Engineer: The target is YpbS from Bacillaceae, possibly a single domain of it: MSVHQAISEHSKNQHQIVSQFVGLEQERERAIAEALHLCQNEQFFSVEDINKITKEMNALAQKGIVPARQYVTVEMVKDYANKVNSKK

The starting nanobody, numbered sequentially along its chain, is: QVQLVESGGGLVQAGGSLRLSCTASGRTSSINIMAWFRQAPGKERDRVSAIQLRSGQTWYHDSVKGRFTISRDNAKNTVYLQMNSLKPEDTAVYYCAASKAKYNLNLSAYDYWGQGTQVTVSS

In silico complex, binder last:
Amino acid sequence: MSVHQAISEHSKNQHQIVSQFVGLEQERERAIAEALHLCQNEQFFSVEDINKITKEMNALAQKGIVPARQYVTVEMVKDYANKVNSKK
Amino acid sequence: QVQLVESGGGLVQAGGSLRLSCTASGRTSSINIMAWFRQAPGKERDRVSAIQLRSGQTWYHDSVKGRFTISRDNAKNTVYLQMNSLKPEDTAVYYCAASKAKYNLNLSAYDYWGQGTQVTVSS
């Protein structure tokens, strides 16, 4: 018997928002990792896919239950890629 | 300081092929990327393909991968876009663009633009 079977209509809405946020977070993390990988290996990259997901997450955050996320710039990707290379 | 001239647009039936050319002139040693964008009426300008002029690395938007091929002739400062298996949704004005950036695909990185060439794919 799971806790979900006892969830009221209000708790079900909050669970749906949190579940949606977690899925978007995972997709955003994959997109960031891809952009970093491409940047580190001198391959074409963009931040467009990252920021489409970030926009969706920030729209969801307006409902007050989940946090907003910072948009990612090309310079942030390049700066992080440089830090990783120099730490090696 | 860089001028880009496109050619090769036209009207073609679905399933057909066209080859676009873009020749760069002026201070061409400063550019690292040449790229193709397209814009359909009422839509935003969208990325199609890019080529890194030093390494030869290419990039394709998923909607054209396997159908379009970008290539370069460095001696002529020219890039080509071979467009095969054309679909009506490929109808747009195609723009050649160039960037001083090394690998950036974002629209804001492109400093130089051609005037565009119309491609129309009829069903």

Analyst: All structures and outcomes here are computed by a structural model, so they are plausible but unverified by measurement.

Engineer: Binder Ala109 is in CDR3, with no contacts to assign because the starting design has no reliable docking position. How does p.Ala109Ser rate for binding?

Analyst: Neutral, most likely. The model still cannot place the binder with the added hydroxyl, and Ala109 stays.

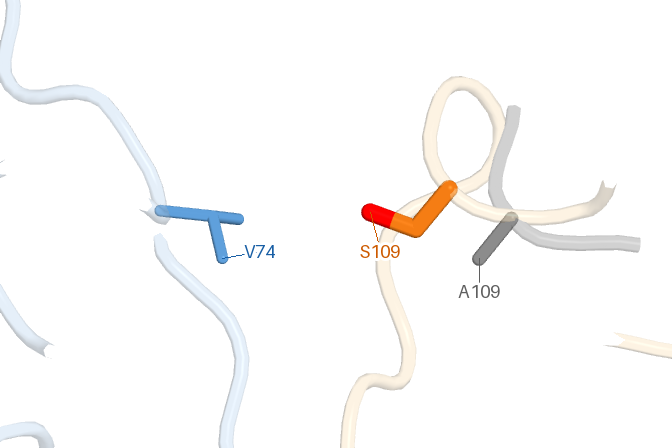
Close-up of p.Ala109Ser with target Val74, showing the old side chain in gray, the new one in orange and the target in blue. Only one of the repeated predictions is pictured each time, with dashes for its possible hydrogen bonds; the text counts only contacts that most of the models share.

Engineer: The binder's Ile51, in CDR2, has no known partner either. What happens if we go with p.Ile51Ala?

Analyst: Predicted binding is roughly unchanged. Trimming this hydrophobic side chain leaves the docking unresolved, so we keep isoleucine.

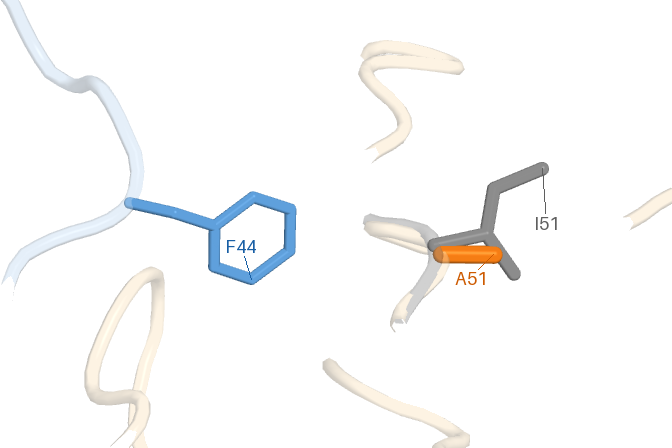
Close-up of p.Ile51Ala with target Phe44.

Engineer: Next door in CDR2 is Ala50, also without defined contacts. Is binding better after p.Ala50Tyr, or not?

Analyst: Not. It's predicted to be worse. A large aromatic ring may be too bulky here, although without a trustworthy pose that is a guess.

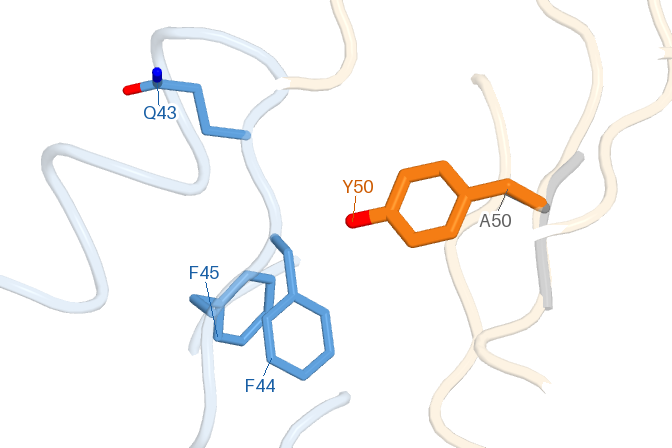
Close-up of p.Ala50Tyr with target Gln43, Phe44 and Phe45, the old binder laid onto the new pose.

Engineer: From that same alanine, is p.Ala50Val an upgrade over the current lead?

Analyst: No, it's a sideways move in the prediction. The docking remains uncertain, but a modest nonpolar side chain seems better tolerated than tyrosine. Ala50 stays.

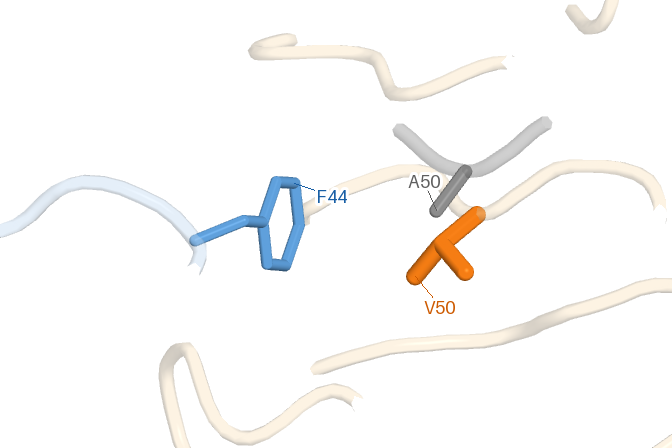
Close-up of p.Ala50Val with target Phe44.

Engineer: Binder Leu107, in CDR3, has no assignable contacts. Does p.Leu107Arg improve binding, or is it a liability?

Analyst: It improves predicted binding and enters the current lead. Arg107 makes no consistent target contact at this stage, so contacts don't explain the gain. A charged side chain may simply suit a solvent-facing position better than leucine.

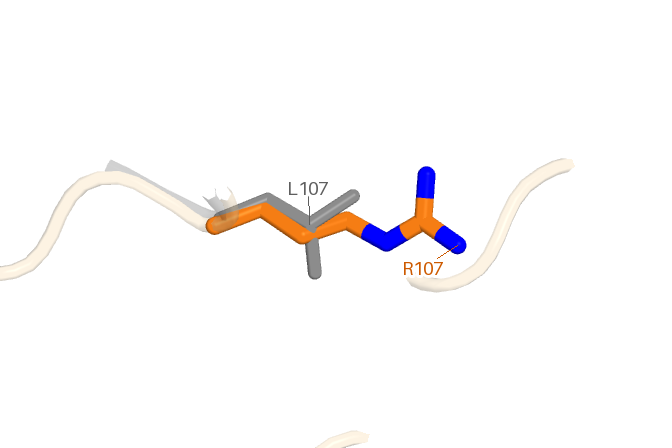
Close-up of p.Leu107Arg, the old binder laid onto the new pose.

Engineer: Ser55, in the binder's CDR2, has no stable hold on the target. Does p.Ser55Asp improve binding?

Analyst: Yes, according to the model, and it is carried forward. Asp55 has no lasting contact either, but the binder repositions. Its framework Arg47 trades a hydrogen bond to the backbone of target Glu42 for a salt bridge with target Glu48. Binder Gln57 leaves the target's Val74 and Phe45 backbone, instead bonding to the Glu42 backbone and resting against Gln43. The benefit probably comes indirectly, through this rearrangement.

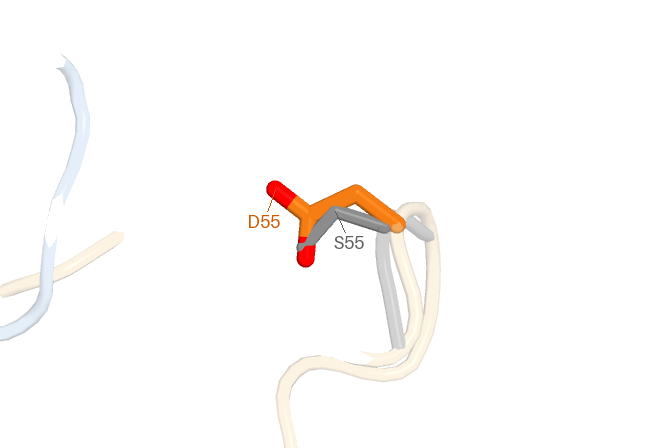
Close-up of p.Ser55Asp, the old binder laid onto the new pose.

Engineer: In this new background, CDR3's Ala109 makes no regular contact with the target. How would you rate p.Ala109Ser now?

Analyst: Most likely neutral again. Serine finds no steady partner, which may be why so small a change matters little. We keep alanine.

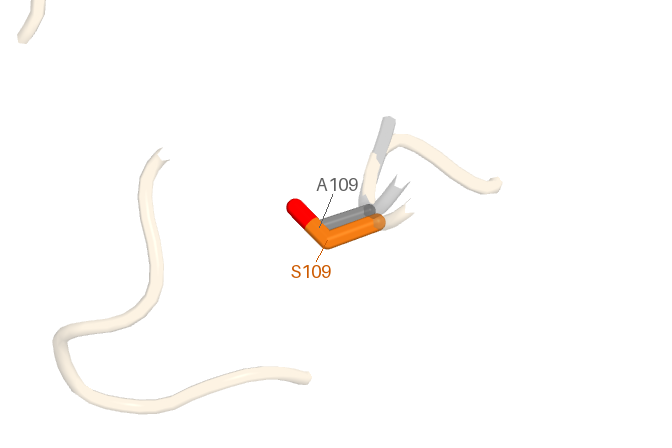
Close-up of p.Ala109Ser in the updated binder.

Engineer: Its CDR3 neighbor Tyr110 also lacks a persistent target contact. What happens with p.Tyr110Phe?

Analyst: Modelled binding improves, so Phe110 joins Arg107 and Asp55 in the current lead. It doesn't reliably touch the target, leaving the gain unexplained by contacts. Removing the hydroxyl might help the loop settle against the nanobody itself.

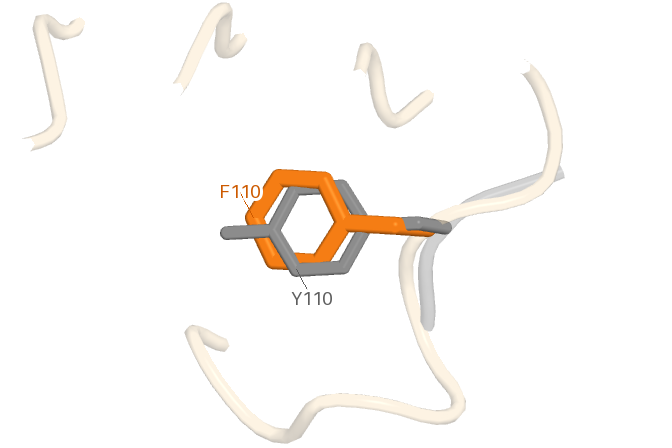
Close-up of p.Tyr110Phe in the binder.

Engineer: Binder Ala50 now rests against target Phe44. Is binding better after p.Ala50Ser?

Analyst: No, it's predicted to be far worse, and the model can no longer dock the binder with confidence. A hydroxyl may be costly to bury beside that ring. Together with the tolerated valine and unfavorable tyrosine, both tried in the starting design, this suggests a small, nonpolar position.

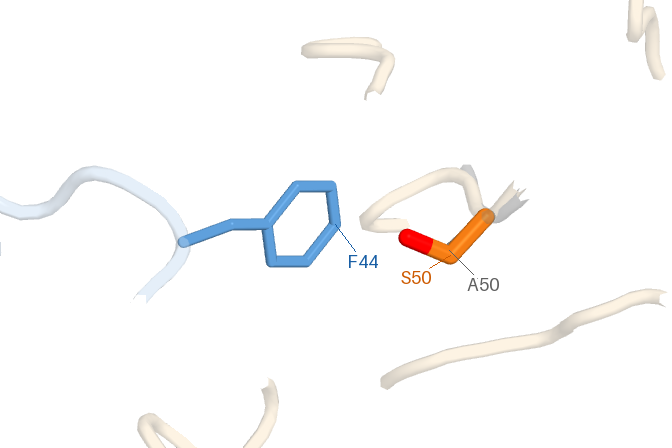
Close-up of p.Ala50Ser with target Phe44, the variant laid onto the earlier design's pose.

Engineer: CDR3's Asn106 lies against target Ser46 and Glu48 and hydrogen-bonds to the backbone of target Val47. Is p.Asn106Ile an upgrade over the current lead?

Analyst: No, it's a predicted downgrade. Isoleucine touches the target's Glu48 and Val74 but loses Ser46 and the hydrogen bond. An amide apparently suits this spot, where a loop enters a helix, better than a hydrocarbon does. Asn106 stays.

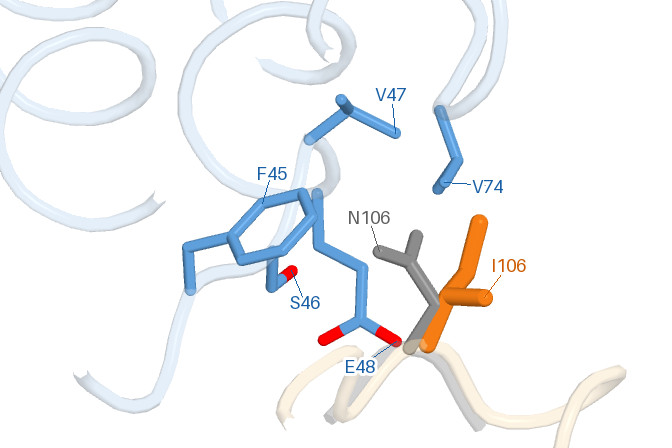
Close-up of p.Asn106Ile with target Phe45, Ser46, Val47, Glu48 and Val74.

Engineer: Binder Ile33, in CDR1, packs against target Phe44. Does p.Ile33Glu help, or is it a liability?

Analyst: It's a major liability in the prediction, leaving no dependable pose. The likely cause is a negative charge replacing hydrophobic packing against the ring. We keep isoleucine.

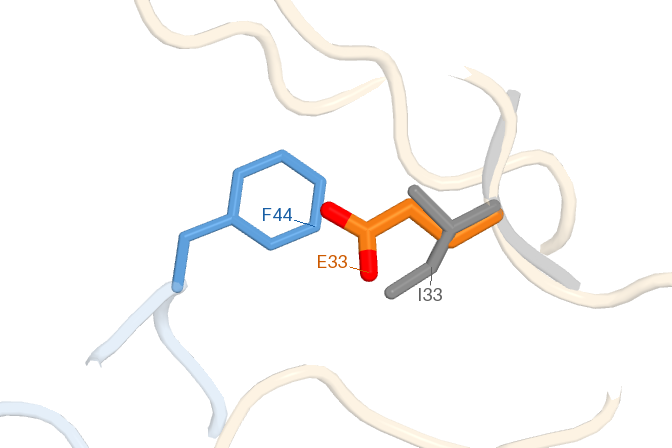
Close-up of p.Ile33Glu with target Phe44, the variant laid onto the earlier design's pose.

Engineer: CDR3's Asn104 nestles against target Phe45 and Val74. Does p.Asn104Tyr improve binding?

Analyst: No, it makes predicted binding much worse. Tyrosine touches target Leu38 instead, and the binder moves. Its Arg47 swaps the Glu48 salt bridge for the target's Glu42 backbone, while its Gln57 leaves Glu42 and Gln43 for the Phe45 backbone. Binder Trp59 gains a hydrogen bond to Glu42, evidently too little compensation. The ring is probably too large for asparagine's niche.

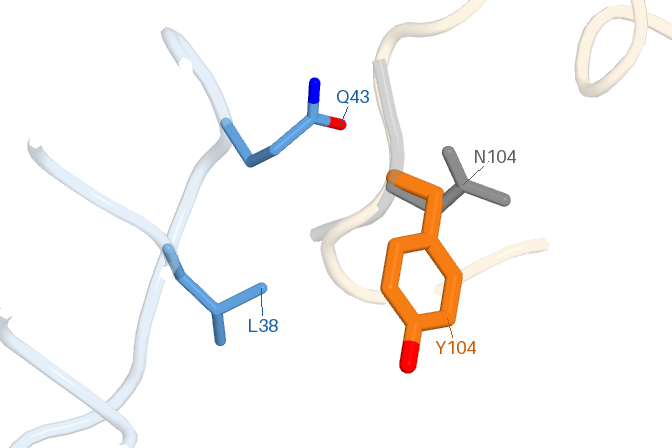
Close-up of p.Asn104Tyr with target Leu38 and Gln43, the old binder laid onto the new pose.

Engineer: Back to binder Ile33, against target Phe44. How does p.Ile33Gln rate?

Analyst: Harmful, most likely, though less so than glutamate. Glutamine still reaches Phe44. That suggests the charge caused part of the earlier damage, and that even a neutral polar group is a poorer partner than isoleucine.

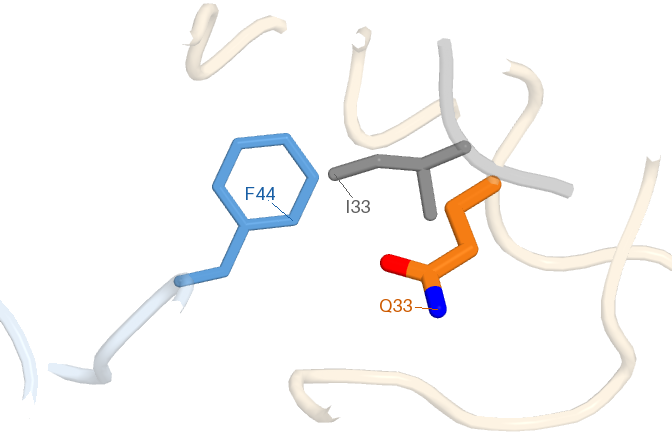
Close-up of p.Ile33Gln with target Phe44.

Engineer: CDR2's Gln57 hydrogen-bonds to the backbone of target Glu42 and Phe44, and packs against Gln43 and Phe44. What happens if we go with p.Gln57Ala?

Analyst: Predicted binding gets much weaker. Alanine retains only the Phe44 packing, and the pose changes. Binder Arg47 loses its salt bridge and binder Tyr103 leaves target Glu42 and Gln43, although Arg47 and Trp59 pick up contacts with Glu42. The glutamine amide seems to anchor the binder on this target loop, so it stays.

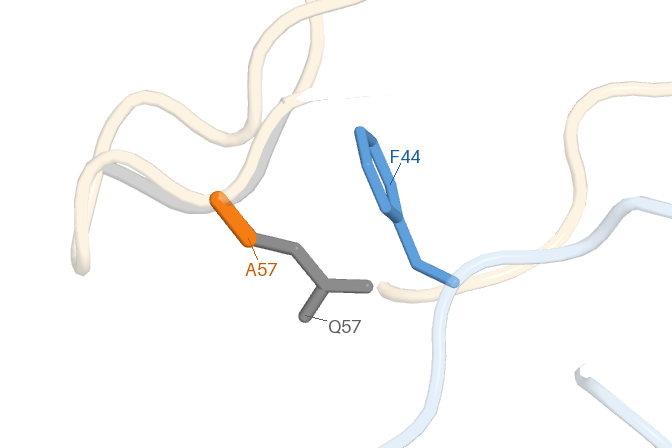
Close-up of p.Gln57Ala with target Phe44, the old binder laid onto the new pose.

Engineer: The current lead still has Ile33 on target Phe44. Is binding better after p.Ile33Thr, or not?

Analyst: Not. The model has it worse. Threonine keeps touching Phe44, and binder Arg47 gains a hydrogen bond to target Ser46, but binder Tyr103 loses its packing on target Phe45. Threonine branches like isoleucine yet is smaller and polar, so all three replacements point to a need for hydrophobic surface here.

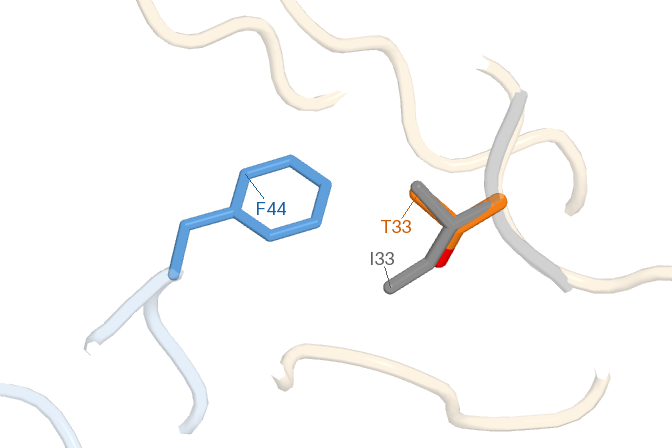
Close-up of p.Ile33Thr with target Phe44.

Engineer: Binder Gln57 still holds the target's Glu42 and Phe44 backbone and leans on Gln43 and Phe44. Is p.Gln57Arg an upgrade?

Analyst: No, it's a computed downgrade, milder than alanine. Arginine keeps only the Glu42 backbone bond, and binder Ala50 loses touch with Phe44. Glutamine can both donate and accept hydrogen bonds, whereas the longer arginine side chain only donates, which may explain the poorer fit.

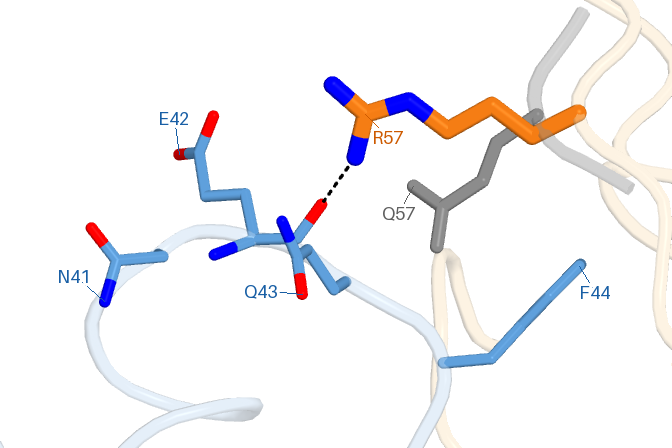
Close-up of p.Gln57Arg with target Asn41, Glu42, Gln43 and Phe44.

Engineer: CDR2's Thr58 only grazes target Phe44. Does p.Thr58Phe improve binding, or is it a liability?

Analyst: It's a predicted liability. Phe58 hydrogen-bonds to target Lys78 through its own backbone, but the ring finds no packing partner on the target. The binder slides, with its Arg47 and Gln57 returning to the contacts they had before the Asp55 step. Losing the newer arrangement, salt bridge included, probably outweighs the added bond. Thr58 stays.

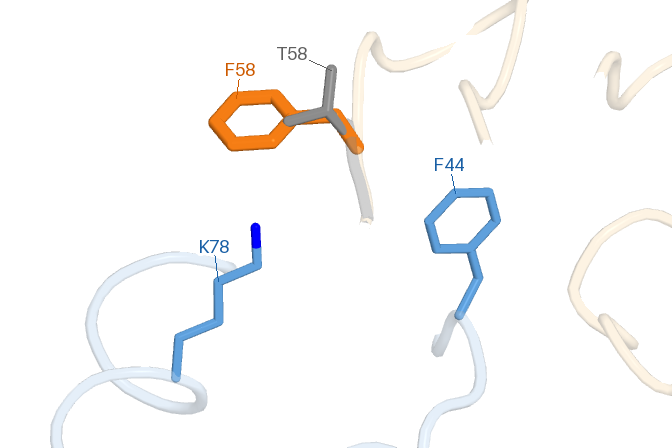
Close-up of p.Thr58Phe with target Phe44 and Lys78, the old binder laid onto the new pose.

Engineer: Which design comes out best overall?

Analyst: The one carrying p.Ser55Asp/p.Leu107Arg/p.Tyr110Phe. It is predicted to bind far better than the start, with moderate confidence in its interface. Its sequence is: QVQLVESGGGLVQAGGSLRLSCTASGRTSSINIMAWFRQAPGKERDRVSAIQLRDGQTWYHDSVKGRFTISRDNAKNTVYLQMNSLKPEDTAVYYCAASKAKYNLNRSAFDYWGQGTQVTVSS

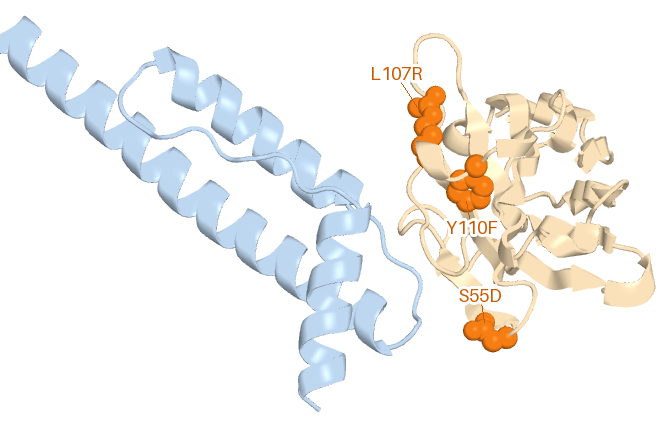
The whole final complex, with the target in pale blue, the binder in pale orange and side chains that differ from the start as orange spheres.

Engineer: So what does this target want from a binder?

Analyst: The predictions favor enclosing Phe44, in the target's Glu42 to Ser46 loop. Binder Ile33, Ala50, Gln52, Gln57, Trp59, Tyr103 and Leu105 all pack against it. Position 33 does best with a hydrophobic side chain, and position 50 with a small nonpolar one.

They also favor hydrogen bonds to the target's backbone. Glutamine at binder position 57 holds Glu42 and Phe44, asparagine at 106 holds Val47, and the main chain of Tyr103 and Leu105 pairs with Phe45. Compact Asn104 fits against target Phe45 and Val74. Target Glu48 takes a salt bridge from binder Arg47 and, in the final model, a hydrogen bond from the backbone of binder Arg107.

The favored Asp55, Arg107 and Phe110 had no steady target contact when introduced, so positions that may act indirectly deserve attention. The predictions argue against polar or charged replacements at binder positions 33 and 50, aromatic bulk at 50, 58 and 104, and giving up the amides at 57 and 106.